Client: The target is an FHA domain-containing protein from Comamonadaceae: MDYEKTMLFKPGMALPKIANSRPAPLTPAAPLQADVKVLSGAAAGRQVSLVKVVTTIGKPGVAVASITKRHHGFVLAHVEGDEKPVLNGESITDVPVTLKDGDRIEVVGTTMLFIQR
The starting nanobody is: QVQLQESGGGLVQAGGSLRLSCAASGGTISRYGMGWFRQAPGKEREFVAASSRSGGSTYYADSVRGRFTISRDNAKNTVYLEMNSLKPEDTAVYYCAAEEDNDDGPLVELFVRFWGQGTQVTVSS

This is the structural model for those sequences.
């Protein structure tokens, strides 16, 4: 299928193309969607949607982690403080880690579940 | 950047009332779950009350339910906490808080994006 044609056309130009010789446009990939469900503490059961590019989690001046939305997934990173996030029972390093559905994250003593759909 | 400014704190006798205000600038509160936390000396900061982003739902800690009322006025960009039947154990610094993407439920301290500087409430016996 020859698709590239006509991007130089001015307003009002006729659209070119052999419509029935082109493959149907592919369905766009669904946007990445994920939540964090709080598992411990006073807010246990609360579910937070990860709709921003960067979501910060923690207490400024004590310990902060980030979850960053990328094209291919969500990335957990340490941002601030002596205490690094714990992922599935093991502290991460200063190297960001791609999250998987069902991962358990602990920040400042609070345990959370990463849910990706 | 949203800035939150609390006011209305002070000294009050047990059984009395206070109304706290939290004025926001640099952004609108309509985009946030808004609420209050408090921290008593030597204790962890704890959730007090929240108003959902839509303003349709409110949530309270068990220790204040029935005595405190949270409200918001999006046109004035302000959140209020009406505190009645105050007890000495309500003595604390009260913090206004904004949590992005909170549509329902109590605020989660670790997801609060903007904090006020706090206002002292002291309840004498």
């Amino acid at each position: 299928m020859d698709y590239e044609k006509t991007m130089l056309f001015k307003p009002g130009m006729a659209l070119p193309k052999i419509a029935n010789s082109r493959p149907a446009p592919l369905t766009p990939a669904a946007p990445l969607q994920a939540d964090v469900k709080v598992l411990s503490g006073a807010a246990a059961g609360r579910q937070v949607s990860l709709v921003k590019v960067v979501t910060t989690i923690g207490k400024p001046g004590v310990a902060v982690a980030s979850i960053t939305k990328r094209h291919h997934g969500f990335v957990l990173a340490h941002v601030e403080g002596d205490e690094k996030p714990v992922l599935n029972g093991e502290s991460i390093t200063d190297v960001p880690v791609t999250l998987k559905d069902g991962d358990r994250i602990e920040v400042v003593g609070t345990t959370m579940l990463f849910i990706q759909r | 950047q949203v800035q939150l400014q609390e006011s209305g704190g002070g000294l009050v006798q047990a059984g009395g009332s206070l109304r706290l205000s939290c004025a926001a600038s640099g952004g609108t509160i309509s985009r946030y779950g808004m609420g209050w936390f408090r921290q008593a000396p030597g204790k962890e900061r704890e959730f007090v009350a929240a108003s959902s982003r839509s303003g349709g739902s409110t949530y309270y800690a068990d220790s204040v339910r029935g005595r405190f009322t949270i409200s918001r006025d999006n046109a004035k960009n302000t959140v209020y906490l009406e505190m009645n039947s105050l007890k000495p154990e309500d003595t604390a610094v009260y913090y206004c808080a904004a949590e992005e993407d909170n549509d329902d439920g109590p605020l989660v301290e670790l997801f609060v994006r903007f904090w006020g500087q706090g206002t002292q409430v002291t309840v004498s016996s």

Consultant: Every structure and effect on binding here is a computed prediction, not a measurement.

Client: The first candidate puts phenylalanine in place of binder Gly105, a CDR3 residue that grazes target Arg46. Does this variant lose affinity?

Consultant: Yes, predicted affinity falls sharply, and no reliable complex emerges. The loop may need glycine's small size or backbone freedom.

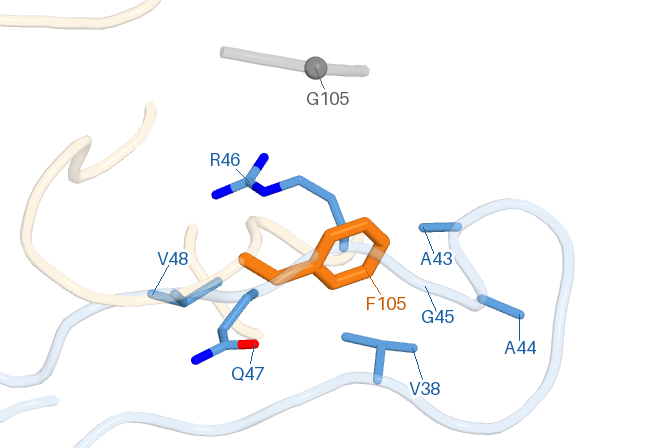
Phenylalanine (orange) in place of binder Gly105 (gray), overlaid on the earlier pose near target Ala43 to Val48 (blue). The close-ups each come from a single predicted structure, whose polar contacts are dashed; only those that persist from model to model count as bonds in the text.

Client: Binder Leu110, numbered sequentially along the chain, sits in CDR3 against target Ile57, Gly58, Lys59, Val107 and Thr110, with a backbone hydrogen bond to Gly58. Could valine in its place weaken the interaction?

Consultant: Unlikely; it is predicted to strengthen it, and becomes the baseline. Valine keeps that bond and touches target Ile57, Gly58 and Thr110. Binder Phe47, Pro106 and Glu109 gain packing against target Ala42, Ala43 and Lys59 respectively, so a shorter side chain may let the nanobody settle closer.

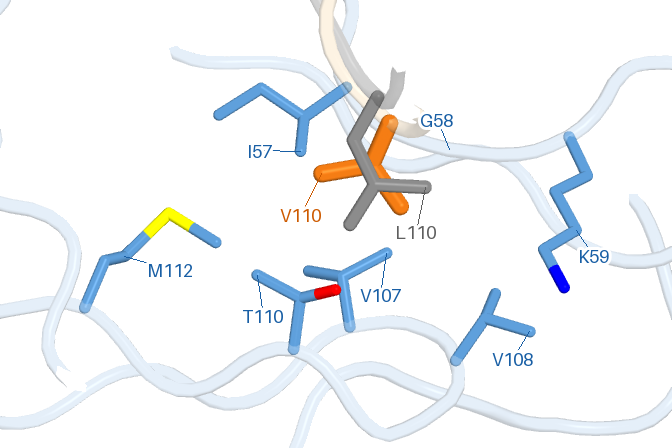
Valine in place of binder Leu110, near target Ile57, Gly58 and Thr110.

Client: Next come arginine in place of binder Ser57, in CDR2 without lasting target contact, and threonine in place of that Val110. By your best estimate, does the pair strengthen, weaken or preserve binding?

Consultant: Strengthens, by this estimate, and both enter the baseline. Binder Arg57 has no steady partner either. The threonine keeps the backbone bond, rests against target Gly58, Lys59 and Thr110, and hydrogen-bonds to the last. Binder Asp104 trades a backbone hydrogen bond with target Arg46 for a salt bridge. This comparison cannot separate the two changes.

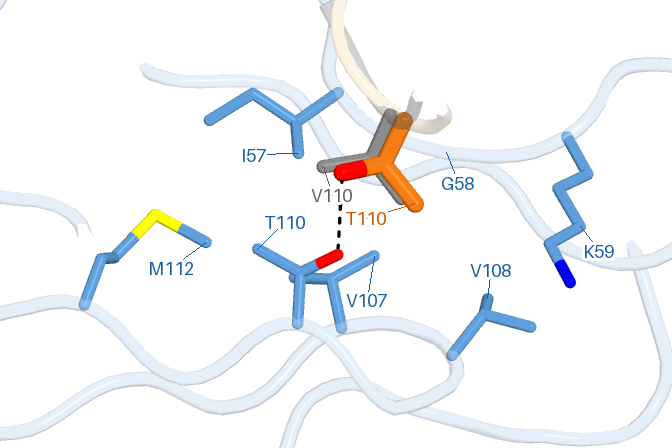
Threonine in place of binder Val110, near target Gly58, Lys59 and Thr110.

Client: Explain briefly how valine back in place of binder Thr110, keeping Arg57, changes binding.

Consultant: It erodes predicted binding, so threonine stays. Valine regains target Ile57, but the hydrogen bond to target Thr110 and binder Asp104's salt bridge disappear. Threonine itself therefore helps, probably because its hydroxyl finds a polar partner.

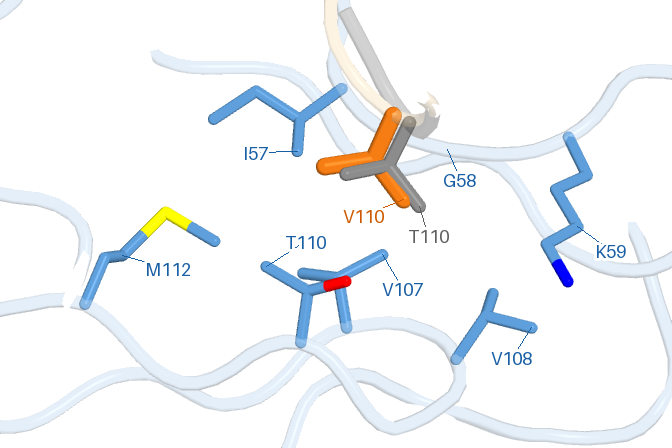
Valine in place of binder Thr110, near target Ile57, Gly58 and Thr110.

Client: Binder Phe111, in CDR3, nestles among target Val36, Val38, Val48, Ile57 and Met112. Is complex formation favoured or disfavoured by tyrosine in its place?

Consultant: Strongly disfavoured in the prediction, with no dependable placement. Those strand residues form a hydrophobic patch, where the added hydroxyl would probably be crowded or buried without a partner.

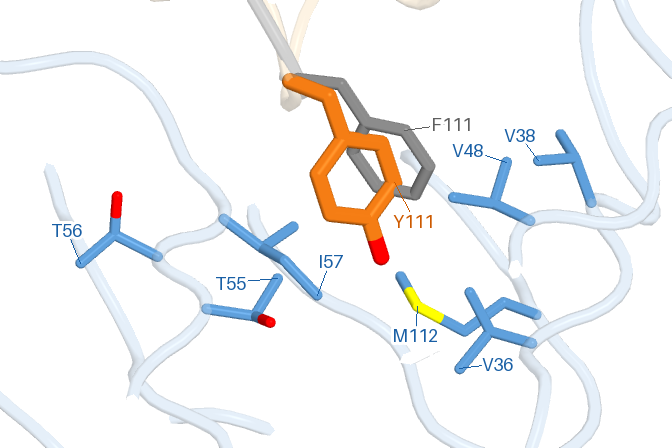
Tyrosine in place of binder Phe111, overlaid on the earlier pose near target Val36, Ile57 and Met112.

Client: State whether asparagine in place of the same Phe111 is favourable or unfavourable for binding.

Consultant: Very unfavourable, as modelled, and the docking is again uncertain. A small polar amide presumably cannot replace the ring's nonpolar packing.

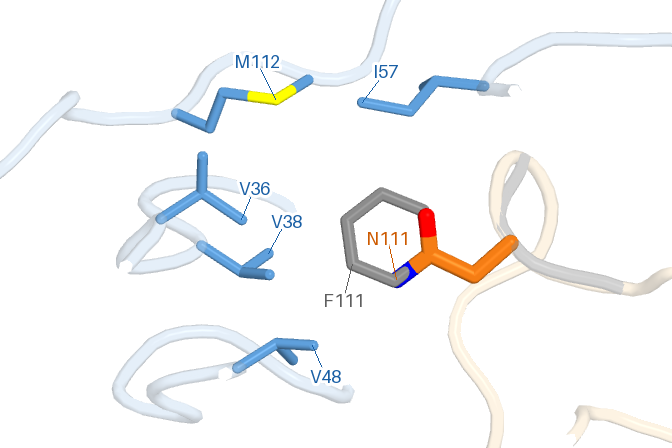
Asparagine in place of binder Phe111, overlaid on the earlier pose near target Val36, Val48 and Ile57.

Client: Binder Leu107, in CDR3, only brushes target Ala43 and Arg46. Does the candidate with aspartate in its place lose affinity?

Consultant: Yes, a large loss is predicted, leaving no convincing complex. Such light contacts don't explain it; leucine may support the loop's shape.

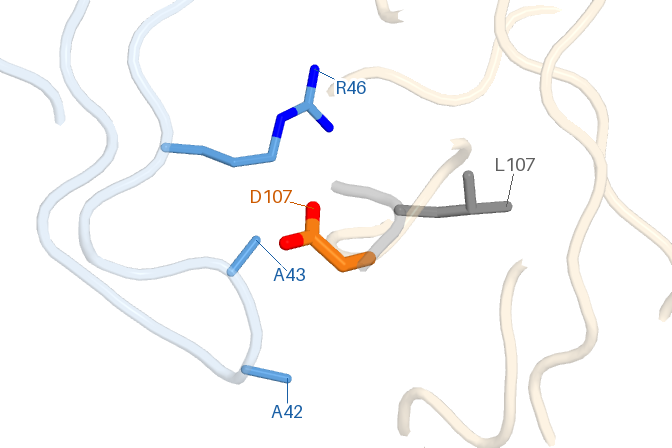
Aspartate in place of binder Leu107, overlaid on the earlier pose near target Ala42, Ala43 and Arg46.

Client: Binder Asn102, in CDR3, leans on target Arg46. Could lysine in its place weaken the interaction?

Consultant: Yes, it is expected to weaken it greatly, and the binding arrangement becomes unclear. A positive charge beside that arginine may be repelled.

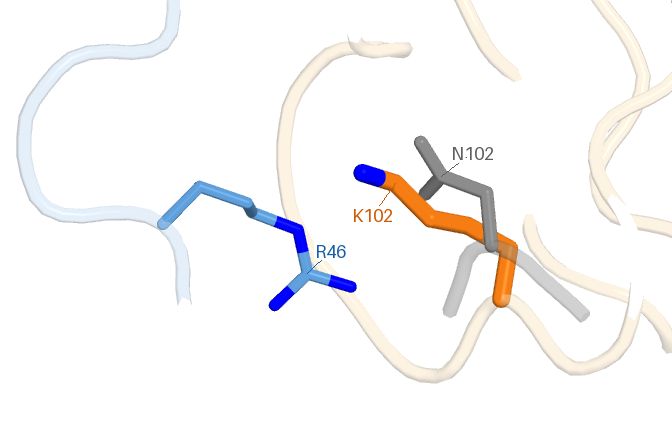
Lysine in place of binder Asn102, with target Arg46.

Client: Binder Arg113, in CDR3, lies near the similarly charged target Lys52. What is your best estimate for binding with tyrosine in its place?

Consultant: It weakens, by this estimate. Tyrosine removes the like-charge pairing and hydrogen-bonds to target Thr56, but binder Asp104 loses its salt bridge to target Arg46, and binder Phe111 loses target Val38. The local gain may be outweighed by a shift in the loop.

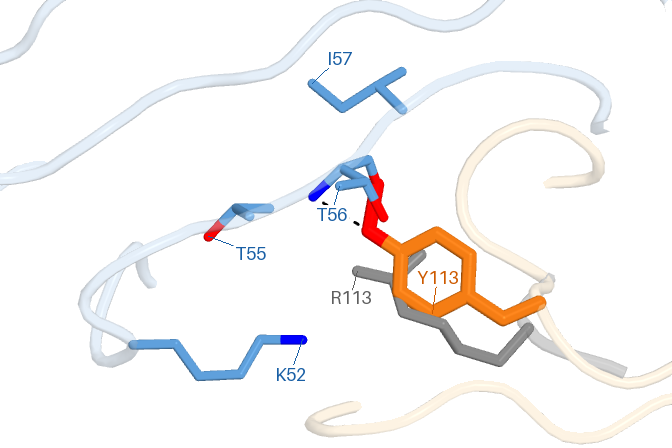
Tyrosine in place of binder Arg113, near target Lys52 and Thr56.

Client: Binder Glu109, in CDR3, lies against target Lys59 and forms a salt bridge with it. Explain how lysine in its place changes binding.

Consultant: It severely erodes computed binding, with no trustworthy pose. Reversing the charge likely turns attraction into repulsion.

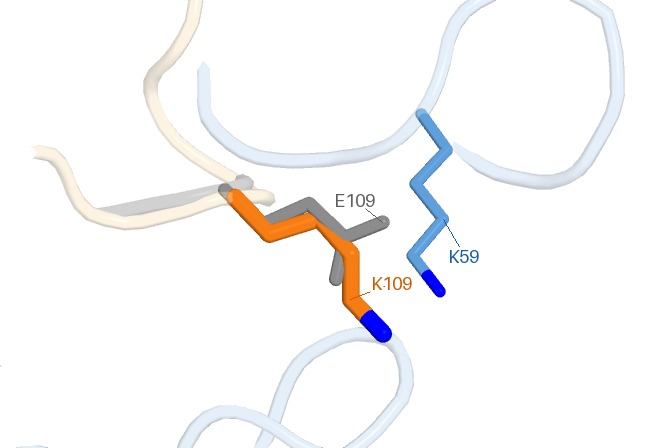
Lysine in place of binder Glu109, overlaid on the earlier pose near target Lys59.

Client: Is complex formation favoured or disfavoured by tryptophan in place of binder Asn102, the neighbour of target Arg46?

Consultant: Heavily disfavoured, by prediction. Tryptophan still touches that arginine, but binder Asp104's salt bridge to it is lost. Together with the lysine result, this suggests that larger side chains fit poorly here.

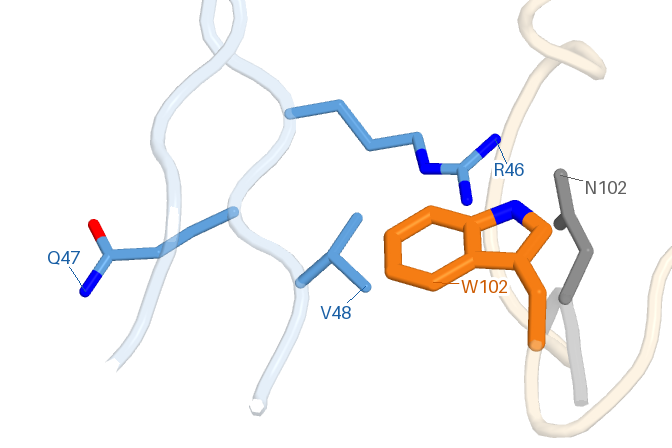
Tryptophan in place of binder Asn102, near target Arg46, Gln47 and Val48.

Client: Consider tyrosine in place of binder Glu109, which pairs with target Lys59, plus aspartate in place of binder Thr110, which bonds to target Gly58 and Thr110. State whether that is favourable or unfavourable.

Consultant: Highly unfavourable for predicted binding, and the nanobody has no well-defined position. Losing the salt bridge or partly burying a new charge could be responsible, but neither change is isolated.

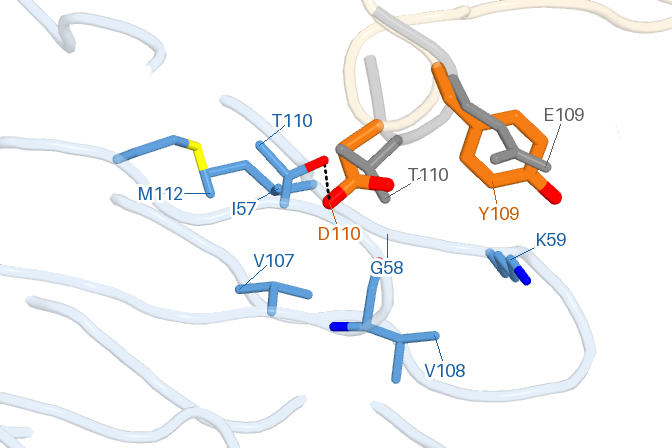
Tyrosine and aspartate in place of binder Glu109 and Thr110, with target Gly58, Lys59 and Thr110.

Client: Does the candidate with arginine in place of binder Leu107, which skims target Ala43 and Arg46, lose affinity?

Consultant: Yes, modelled affinity drops steeply, without a credible complex. Both charges fare badly here, which suggests that leucine's nonpolar character matters.

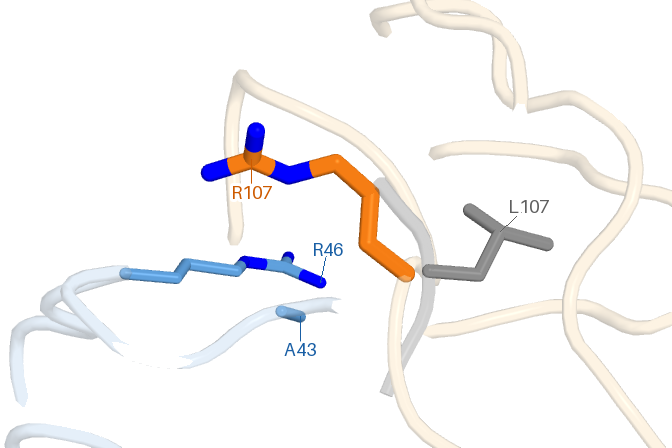
Arginine in place of binder Leu107, with target Ala43 and Arg46.

Client: Binder Val108, in CDR3, only just reaches target Val38, Ala43, Arg46 and Thr110 in the baseline. Could isoleucine in its place weaken the interaction?

Consultant: Unlikely; it is expected to strengthen it, and this becomes the baseline. Isoleucine makes firmer contact with target Val38, Ala43 and Arg46, although binder Phe111 gives up target Val38. The extra carbon probably fills spare room while keeping valine's branching.

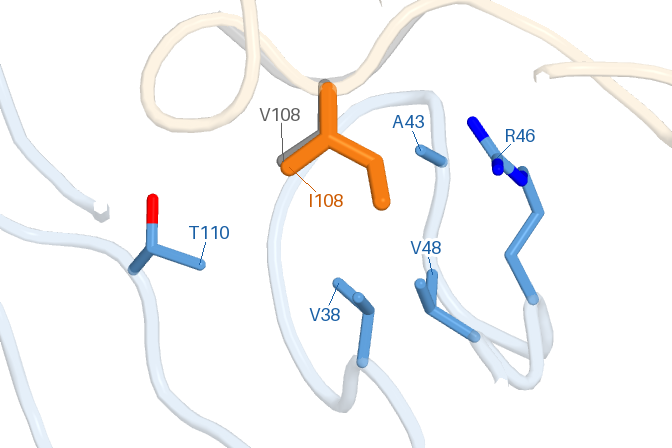
Isoleucine in place of binder Val108, near target Val38, Ala43 and Arg46.

Client: Could you estimate whether methionine in place of binder Leu107, still at the fringe of target Ala43 and Arg46, strengthens, weakens or preserves binding?

Consultant: Weakens, by this estimate. Methionine makes the same faint contacts, while binder Ile108 loses target Ala43. Leucine's shape, as well as its nonpolar character, may help position its neighbour.

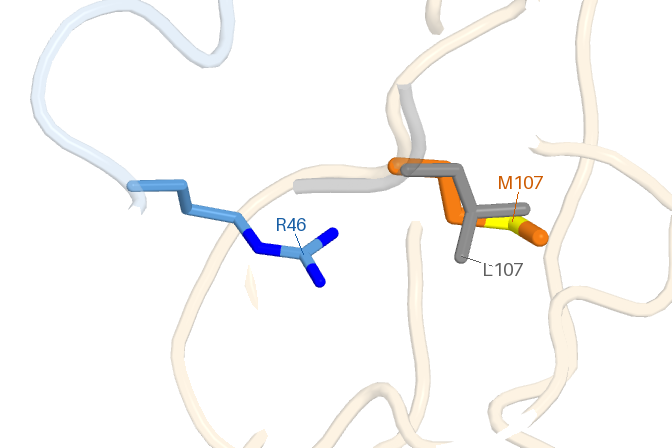
Methionine in place of binder Leu107, near target Arg46.

Client: Binder Phe111 now contacts target Val36, Val48, Ile57 and Met112. Explain how tyrosine in its place changes binding on this baseline.

Consultant: It again erodes predicted binding drastically, leaving the pose unresolved. The patch seems no more tolerant of a hydroxyl with binder Ile108 present.

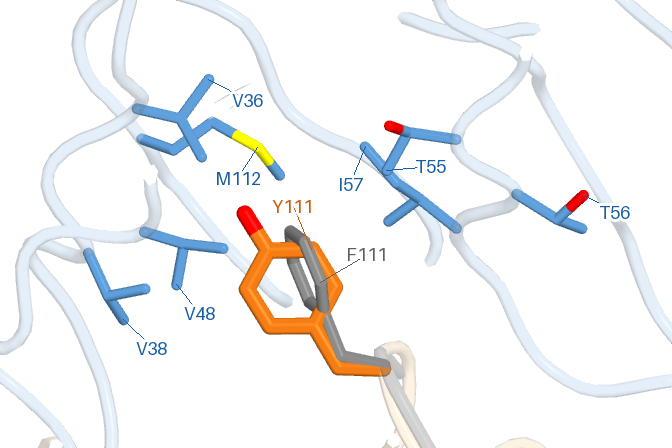
Tyrosine in place of binder Phe111, overlaid on the earlier pose near target Val48, Ile57 and Met112.

Client: Is complex formation favoured or disfavoured by glutamate in place of binder Gly105, which hardly meets target Arg46?

Consultant: Strongly disfavoured, as computed, even though glutamate lies against that arginine and forms a salt bridge. Binder Pro106 loses target Ala42. As with phenylalanine, adding a side chain may distort the loop.

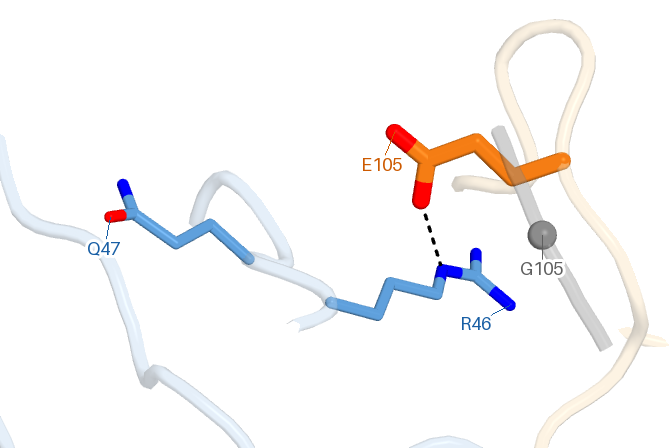
Glutamate in place of binder Gly105, near target Arg46 and Gln47.

Client: Which design comes out best overall?

Consultant: The one with arginine in place of binder Ser57, isoleucine in place of Val108 and threonine in place of Leu110. Its predicted binding is far better than the start's, and its interface is modelled with confidence: QVQLQESGGGLVQAGGSLRLSCAASGGTISRYGMGWFRQAPGKEREFVAASSRSGGRTYYADSVRGRFTISRDNAKNTVYLEMNSLKPEDTAVYYCAAEEDNDDGPLIETFVRFWGQGTQVTVSS

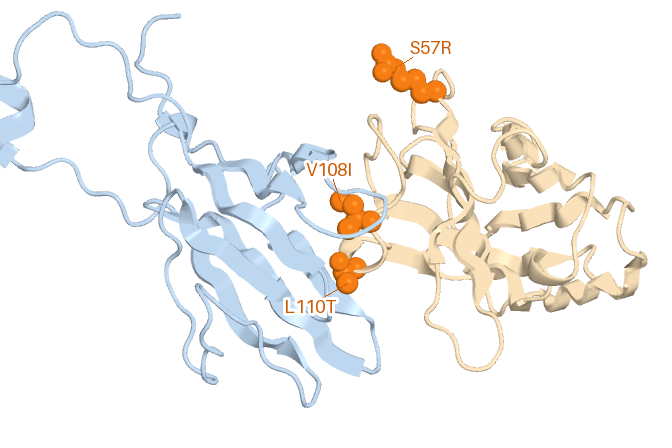
The final complex, with the target pale blue, the binder pale orange and the changed side chains as orange spheres.

Client: What does this target want from a binder?

Consultant: The predictions favour an interface carried by CDR3, with a nonpolar centre. Binder Phe111 covers target Val36, Val48, Ile57 and Met112, while binder Ile108 meets target Val38, Ala43 and Arg46. Binder Pro106 and framework Phe47 rest on target Ala42. At binder position 110, threonine is preferred, bonding through its backbone to target Gly58 and offering a hydroxyl to target Thr110.

Around that centre, they favour acidic partners for the target's positive charges: binder Glu99, Glu100 and Glu109 pair with target Arg46, Lys52 and Lys59 respectively, though only Glu109 is varied here.

On the binder, they also favour keeping Asn102, Gly105, Leu107 and Arg113, while Arg57's own contribution remains unknown. They argue against polar groups at 111, positive charge at 109, charge at 107, bulk at 102 and added side chains at 105, even one that gains a salt bridge.